Side-chain substitutions in a minibinder against an SCP-like protein

The target was an SCP-like protein from Teladorsagia circumcincta.

Target sequence: MLVPITIFFLVLKPASGHAAAHCSFRNGMTDEIRQIFVDKHNEIRSIVARGLAKDKDGGNAPKAANMLKVSYDCEVEENMMEWLRQCKWAHSSYKDRKGWGQNLYMVDARNLNKTRMAEQSVEAWFSELANHGVPRDNKLTWKVFEHGVGHYSQLAWHNSNKIGCGVMWCEKMTFVGCEYNPTGNYLGALIYEIGEPCTKCNCKGCTCNKEEGLCVSP

Starting binder sequence: MKELLEFVVQRKGKKPIPVNGSDLDEIDIDKIFKKDDDTDEEDKKKNKELLKKIMKFMEKQKKEMEEFMK

Predicted structure:
Amino acid sequence: MLVPITIFFLVLKPASGHAAAHCSFRNGMTDEIRQIFVDKHNEIRSIVARGLAKDKDGGNAPKAANMLKVSYDCEVEENMMEWLRQCKWAHSSYKDRKGWGQNLYMVDARNLNKTRMAEQSVEAWFSELANHGVPRDNKLTWKVFEHGVGHYSQLAWHNSNKIGCGVMWCEKMTFVGCEYNPTGNYLGALIYEIGEPCTKCNCKGCTCNKEEGLCVSP
Amino acid sequence: MKELLEFVVQRKGKKPIPVNGSDLDEIDIDKIFKKDDDTDEEDKKKNKELLKKIMKFMEKQKKEMEEFMK
Repeated sequence: MLVPITIFFLVLKPASGHAAAHCSFRNGMTDEIRQIFVDKHNEIRSIVARGLAKDKDGGNAPKAANMLKVSYDCEVEENMMEWLRQCKWAHSSYKDRKGWGQNLYMVDARNLNKTRMAEQSVEAWFSELANHGVPRDNKLTWKVFEHGVGHYSQLAWHNSNKIGCGVMWCEKMTFVGCEYNPTGNYLGALIYEIGEPCTKCNCKGCTCNKEEGLCVSP
Repeated sequence: MKELLEFVVQRKGKKPIPVNGSDLDEIDIDKIFKKDDDTDEEDKKKNKELLKKIMKFMEKQKKEMEEFMK
């Protein structure tokens, strides 16, 4: 049996992250952990863009016309890791991360499994949509933001398409973060434009992944 | 369970103002709205009042988070 069948399974297995997430840094991150962060972000962004994400009141968040697929960025990761190593439960200054956005997560337990923490953090950020809701106009007003959706809104911010993340074992917590280039969470702005997926892939050279409903930047 | 907050305040035709607990001391509300521009004076007043409320909220959250981490 069958060299072609064996090769076929290895070659045709979809790359869940849509491109392998790789960095050469020796900072406690692995390509496996990086891939989980990328895959979870794109899974959620796809679910949102296709109108399949549940909102607080039993309906779904609207479809996204301009949701970009994220790619992993090693420079962004190293910046995130520099902050996580401080083991301080706070956002870093925007100046220290070139204005990139930042989502943080912690568990007050030491040495938790890093692949589980990558999954759990992103799911916790996404859960804000179902738990707190975003109004149908999809506008991030102060009223909306102060109800506790700021992690979801950054995660789903249409043009925040380069991410870098980390997990740090601190003395009193397991500390997780992702940074987003460019930042989202502009008050008063749309998290994404409402409409059928890929109908407003407006970046230069953008294409559409129709299965995912995501715009792909070159 | 207390969430760390950050966001960006956008003004028409102006440099965005990032806001988080680590940057609060760098924001001077009176200086931001002192500049002469085309923005209606009623809108300037509303925006200034909103930003003041936001800054007070952020300072309170920062203090509560510092207490939580003790």

All structures and binding effects described here were inferred by computation, not observed in experiments.

The first candidate carried Phe7→Ala and was predicted to grip the target far more tightly than the starting design. In the binder's first strand, Phe7 had rested against target Trp142, Phe145 and Leu187. Alanine gave up Trp142, but binder Leu4 gained a backbone hydrogen bond to target His151, and binder Leu5 reached target Gly150 and His151. Removing the ring probably let the neighbouring loop settle closer. The substitution was carried forward.

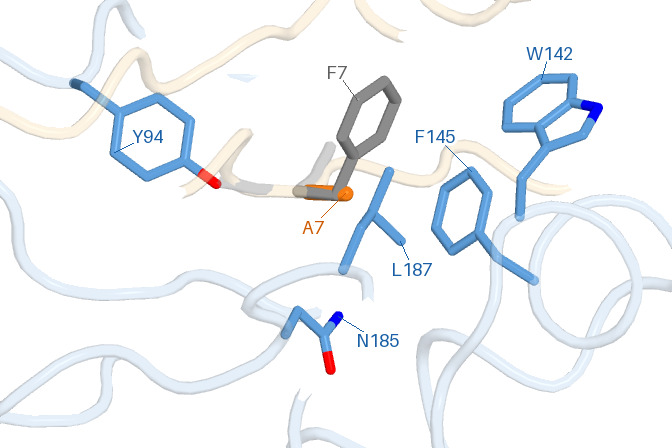
Phe7→Ala, with the old side chain gray, the new one orange, and target residues including Trp142, Phe145 and Leu187 blue. Dashes in these pictures mark polar contacts in a single prediction; only those that persist from model to model count as bonds in the text.

For Phe57→Arg, the computed result was a large loss of binding relative to the best design so far. Phe57, in the binder's second helix, had packed on target Trp142 and Phe145. The arginine candidate could not be placed reliably, perhaps because a flexible, charged side chain suited that aromatic patch poorly.

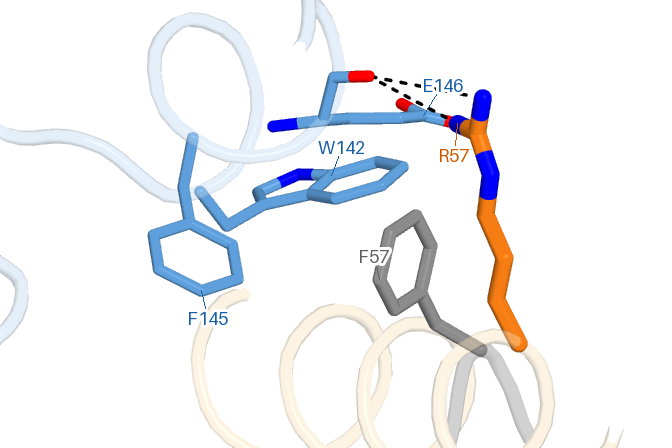
Phe57→Arg beside target Trp142, Phe145 and Glu146.

Modelling Val8→Ile, Gln10→Thr and Ile54→Trp together suggested much poorer binding. Binder Val8 had paired its backbone with target Asn185 and Leu187 and, like Gln10, touched target Tyr186, while Ile54 lay against target Trp142. Added bulk may have crowded these sites, but no dependable complex emerged to show which substitution mattered.

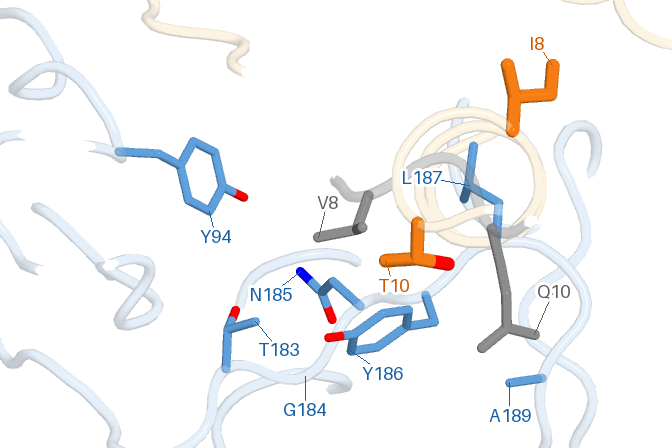
Val8→Ile and Gln10→Thr, laid onto the earlier design's pose, near target Asn185, Tyr186 and Leu187.

With Leu5→Val, Gln10→Tyr and Ser22→Leu, all in binder loops, binding was expected to fall sharply. Leu5 had covered target Phe145, Gly150 and His151, Gln10 had met target Tyr186, and Ser22 had hydrogen-bonded to the backbone of target His91. Valine has less reach and leucine lacks a hydroxyl, but the candidate's placement was too uncertain to confirm either explanation.

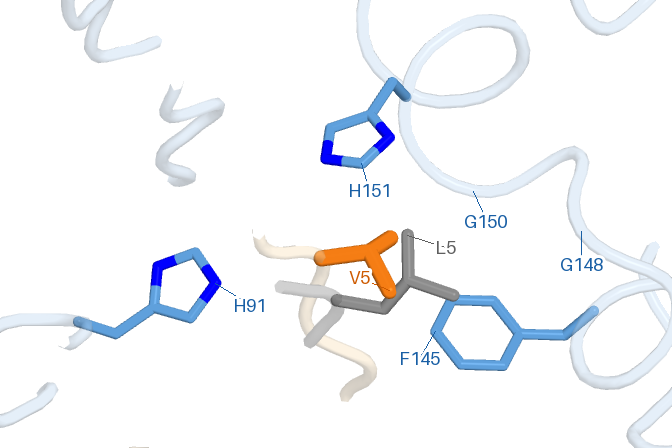
Leu5→Val near target Phe145, Gly150 and His151.

The next candidate combined Glu3→Asp, Pro16→Trp and Pro18→Trp, and the prediction was greatly weakened binding. The shorter Asp3 lost its hold on target His151. The tryptophans kept the prolines' partners, target Tyr186 and Tyr94, but despite new contacts nearby, binder Asn20, Leu50 and Lys53 each lost an interaction. The rigid prolines may have helped to shape the binding face.

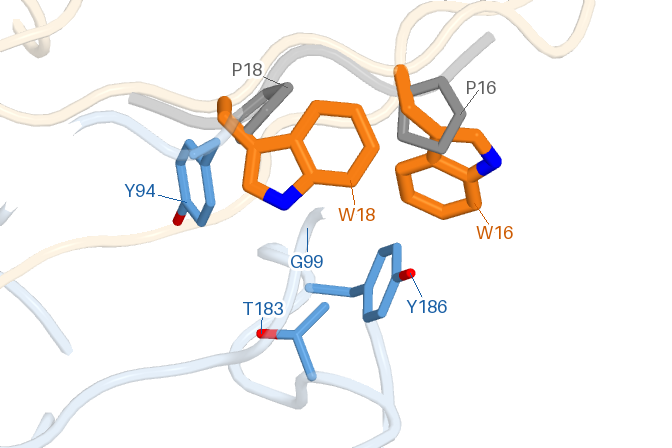
Pro18→Trp and Pro16→Trp with target Tyr94 and Tyr186.

Phe57→Ile alone was judged likely to make binding far poorer. Isoleucine still touched target Trp142 but no longer Phe145, and binder Leu4 and Leu5 lost their contacts at target Gly150 and His151. Hydrophobic character was apparently not enough without a ring broad enough to span both aromatic partners.

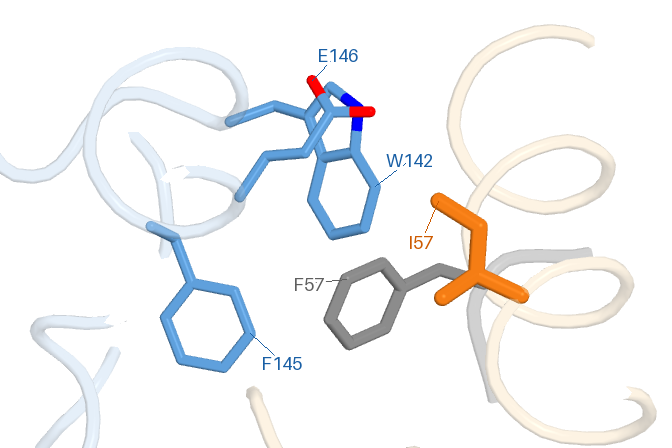
Phe57→Ile beside target Trp142, Phe145 and Glu146.

Once Pro16→Ala, Val19→Asp and Asp23→Pro were made, the binder was predicted to hold the target far more loosely. Pro16 had leaned on target Tyr186, Val19 had only grazed target Tyr94, and Asp23 had hydrogen-bonded to target Ser93 and the Tyr94 backbone. No reliable arrangement was found. Proline could have removed those bonds, or the new charge could have unsettled the binder's second strand.

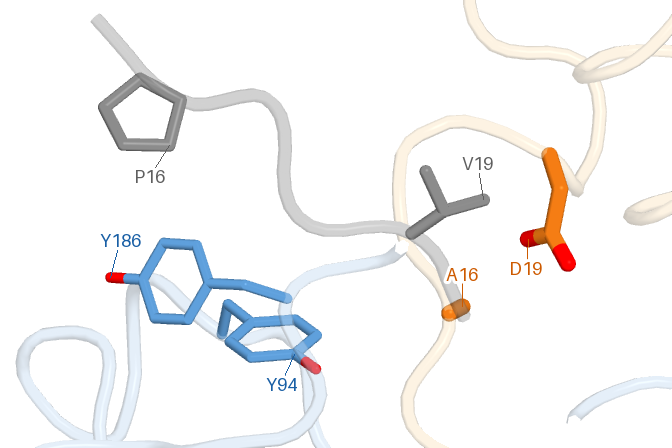
Pro16→Ala and Val19→Asp, superimposed on the earlier design's pose, with target Tyr94 and Tyr186.

For Met1→Tyr, Leu4→Arg and Phe57→Val, the calculation returned a loss of binding. Binder Tyr1 paired its backbone with target Met106, while Arg4 kept target Trp89 but left Ala90. Val57, like isoleucine before it, missed target Phe145, and other contacts along the helix disappeared. The loss was milder than with Phe57→Ile, so the new contacts at the chain's start may have partly compensated.

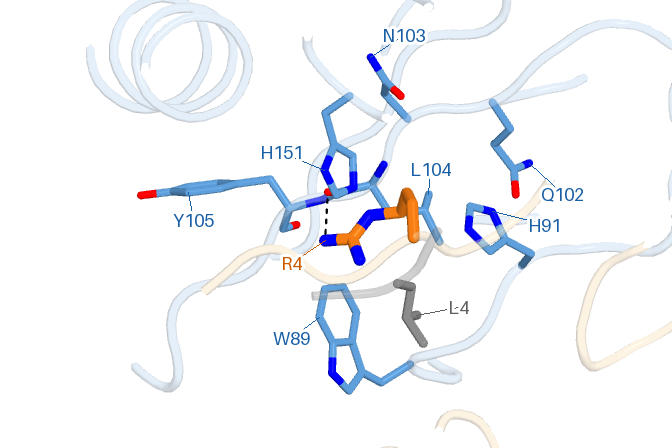
Leu4→Arg among target Trp89, His91, Leu104 and His151.

Evaluation of Ala7→Trp suggested much poorer binding. Alanine had fitted against target Phe145 and Leu187, whereas the tryptophan candidate found no convincing position. Together with the result for phenylalanine, this implied little room for a large ring here.

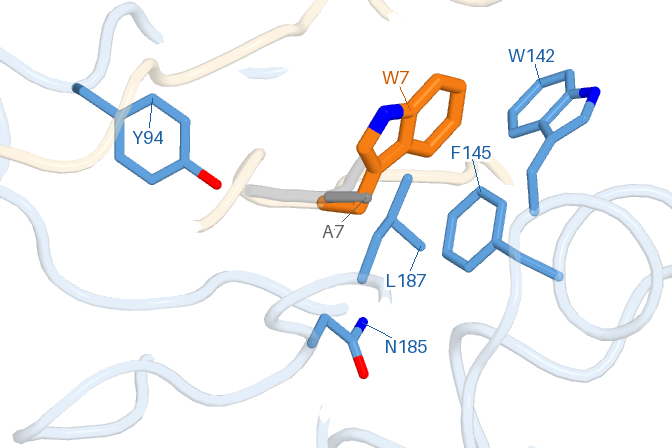
Ala7→Trp near target Trp142, Phe145 and Leu187.

With Leu5→Tyr, binding was expected to rise greatly over the best design so far. Tyrosine preserved the loop's packing on target Phe145, Gly150 and His151, extended it to Glu128 and Gly148, and hydrogen-bonded to Glu128 and the Gly148 backbone. A ring tipped with a hydroxyl seemed well matched to this partly aromatic, partly polar site. The substitution was kept alongside Ala7.

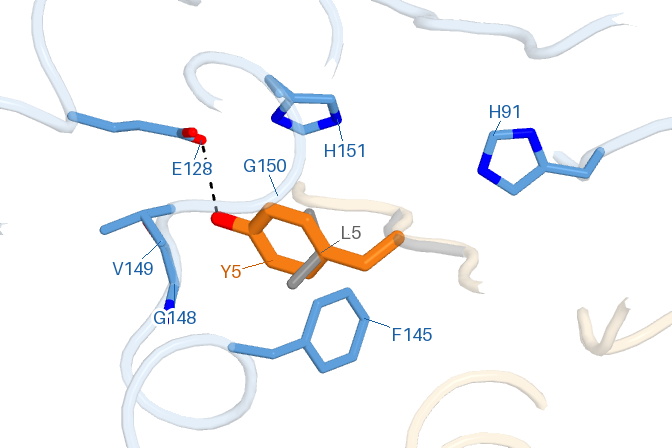
Leu5→Tyr among target Glu128, Phe145, Gly148 and His151.

For Leu50→Glu, the prediction was essentially unchanged binding. Leucine, in the second helix, had packed on target Trp142 and Leu187. Glutamate only brushed Trp142, but binder Ile54 picked up Leu187, which may have covered the loss. Leu50 was retained.

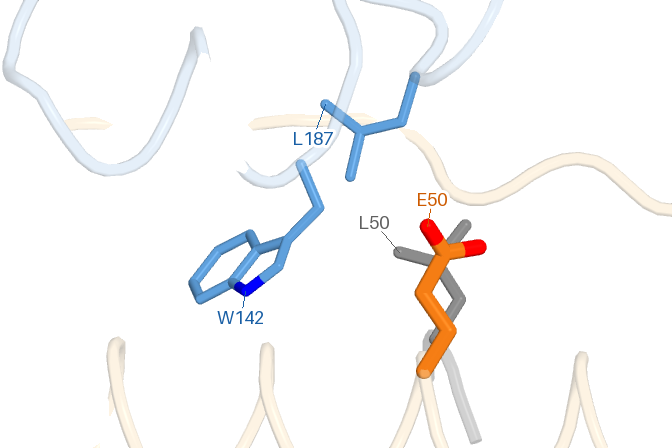
Leu50→Glu beside target Trp142 and Leu187.

Gly21→Glu, Ile54→Val and Met65→Ala together were judged likely to improve binding. Where glycine had made no lasting contact, binder Glu21 packed on target Ala90 and His91 and hydrogen-bonded to the histidine's backbone and side chain, while binder Leu4 and Glu6 gave up their bonds to it. Val54 stayed on target Trp142, and Ala65 scarcely reached target Trp89. The new loop contacts were a plausible cause, although no candidate isolated them. All three substitutions were carried forward.

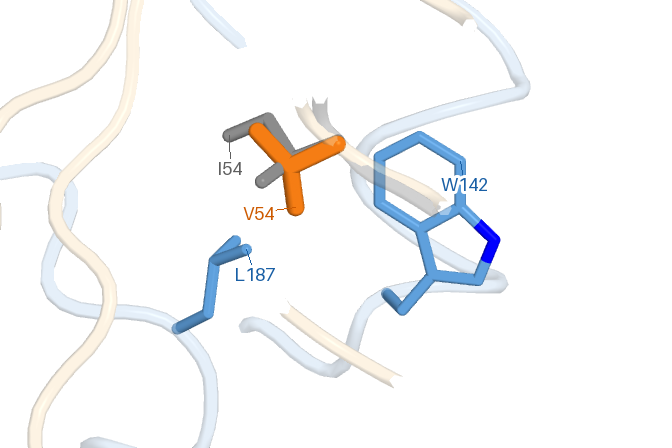
Ile54→Val beside target Trp142 and Leu187.

Once Met1→Leu, Glu3→Asp and Leu50→Pro were made, the modelled grip was far looser than that of the best design so far. Met1 had hardly met the target, Glu3 had touched target His151, and Leu50 had lain on target Trp142 and Leu187. The complex could not be modelled with confidence. Since glutamate had been tolerated at position 50, disruption of the helix by proline seemed likelier than simple loss of packing, though Asp3 had also appeared in an earlier poor candidate.

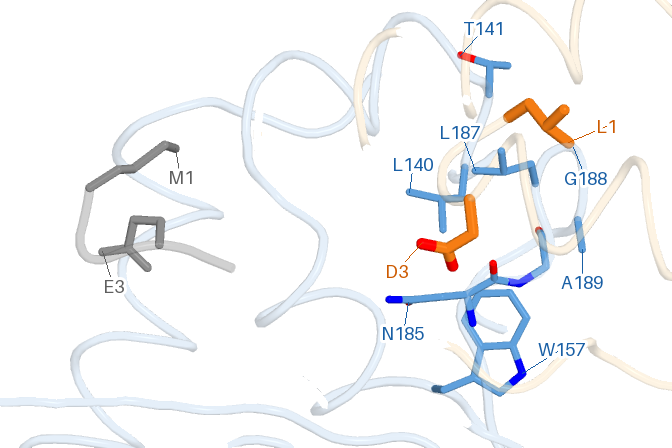
Glu3→Asp and Met1→Leu, laid onto the earlier design's pose, with target residues including Asn185, Tyr186 and Leu187.

For Ser22→Asn, computed binding was on a par with the best design so far. Both small polar residues hydrogen-bonded to the backbone of target His91, apparently doing the same job. Serine stayed.

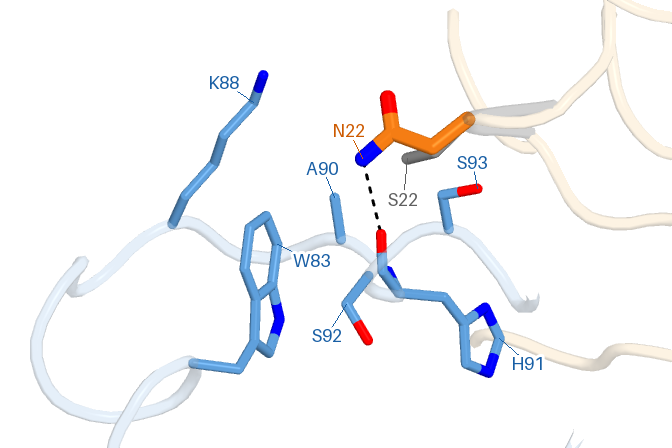
Ser22→Asn near target Ala90, His91 and Ser92.

Modelling Leu4→Tyr, Tyr5→Ser and Glu21→Ile suggested much poorer binding. Binder Tyr4 added hydrogen bonds at target Trp89 and His91. However, Ser5 lost target Glu128, Gly148 and His151, and Ile21 kept only target Ala90. Stripping the polar contacts from positions 5 and 21, along with much of their packing, probably outweighed the additions.

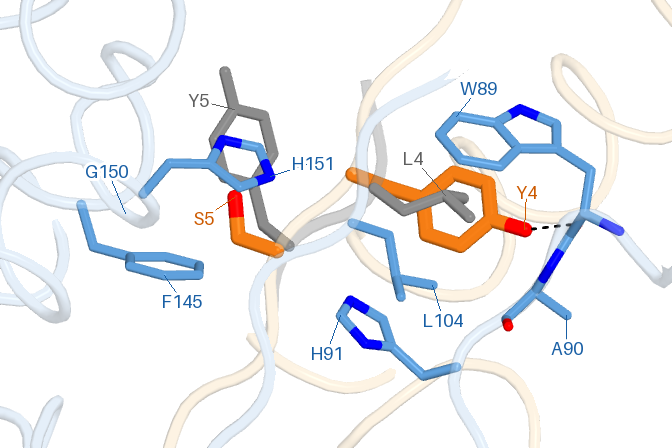
Tyr5→Ser and Leu4→Tyr with target Trp89, His91, Phe145 and His151.

With Val19→Ser, Asn20→Asp and Lys53→Phe, binding was expected to drop steeply. Val19 had been marginal to the interface, but Asn20 had packed on target His91 and Tyr94 and bonded to the Ser92 backbone, and Lys53 had rested on target Trp142. Aspartate lacks asparagine's side-chain hydrogen-bond donor, yet without a trustworthy structure the cause remained open.

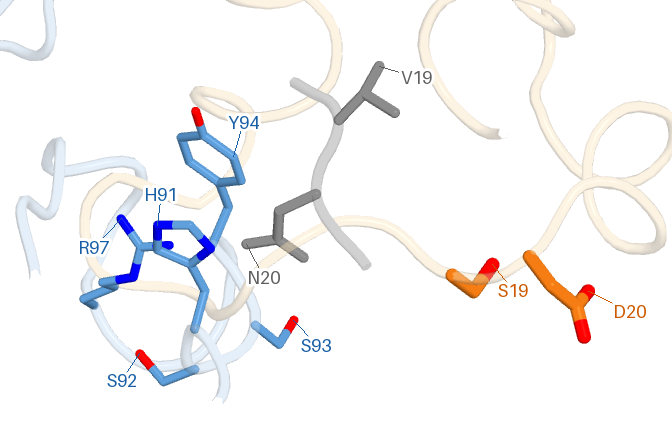
Asn20→Asp and Val19→Ser, superimposed on the earlier design's pose, near target His91, Ser92 and Tyr94.

For Glu3→Ile, Leu4→Val and Phe68→Leu, the prediction was about level binding. Ile3 removed a negative charge near target Glu128 but drew away from His151. Val4 packed on target Trp89, His91 and Leu104. Leu68 largely released target Met106, while binder Lys2 reached it and formed a salt bridge with target Asp108. Gains and losses apparently cancelled, and the candidate was not adopted.

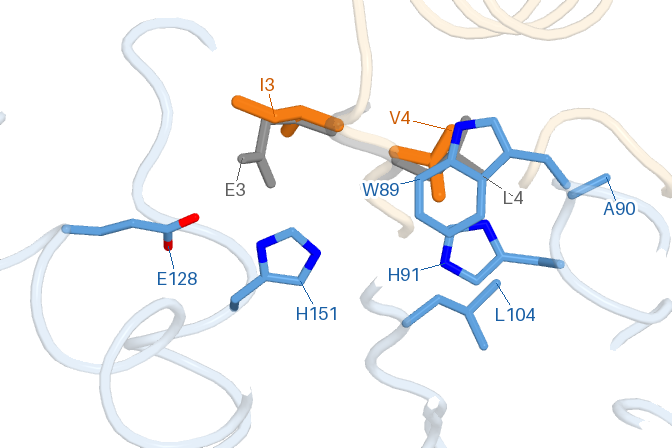
Leu4→Val and Glu3→Ile among target Trp89, His91, Glu128 and His151.

Glu6→Thr was judged likely to leave binding comparable. In this loop position, threonine kept the packing on target His91 and Tyr94 and the backbone bond to Asn185, but lost the salt bridge to target Arg97 and the hydrogen bonds to Tyr94 and Gln102. Binder Asn20 bonded to Arg97 instead, so the glutamate's polar contacts seemed replaceable. Glu6 remained in place.

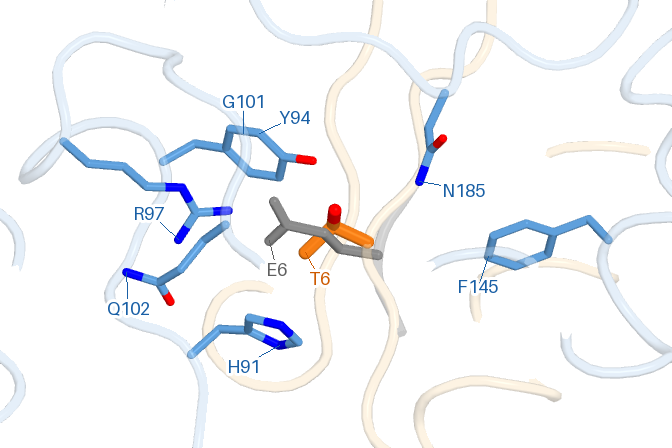
Glu6→Thr near target His91, Tyr94, Arg97 and Gln102.

The best design overall carried Leu5→Tyr, Phe7→Ala, Gly21→Glu, Ile54→Val and Met65→Ala. It was predicted to bind far better than the start, through a confidently modelled interface.

Final binder sequence: MKELYEAVVQRKGKKPIPVNESDLDEIDIDKIFKKDDDTDEEDKKKNKELLKKVMKFMEKQKKEAEEFMK

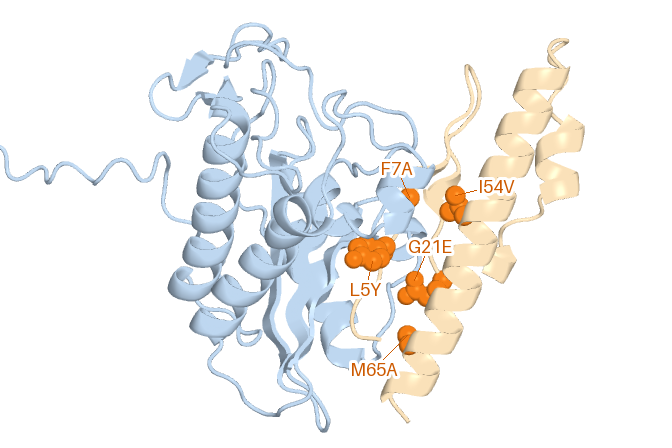
The whole final complex, with the target pale blue, the binder pale orange and the side chains that differ from the start as orange spheres.

The predictions favoured tyrosine at binder position 5, reaching from target Phe145 to Glu128, a small side chain at position 7, and phenylalanine at 57, spanning target Trp142 and Phe145. Around these, the preferred design kept the backbone of Val8 paired with target Asn185 and Leu187, prolines at 16 and 18 against target Tyr186 and Tyr94, and polar residues at 20 to 23 along target Ala90 to Tyr94, although most of these were varied only in combination. Threonine at 6, asparagine at 22 and glutamate at 50 were tolerated without benefit. The predictions argued against large rings at 7 and aliphatic or charged replacements at 57 and, less directly, against shortening residue 5, removing hydrogen bonds from the loop at 20 to 23, or putting proline in the second helix.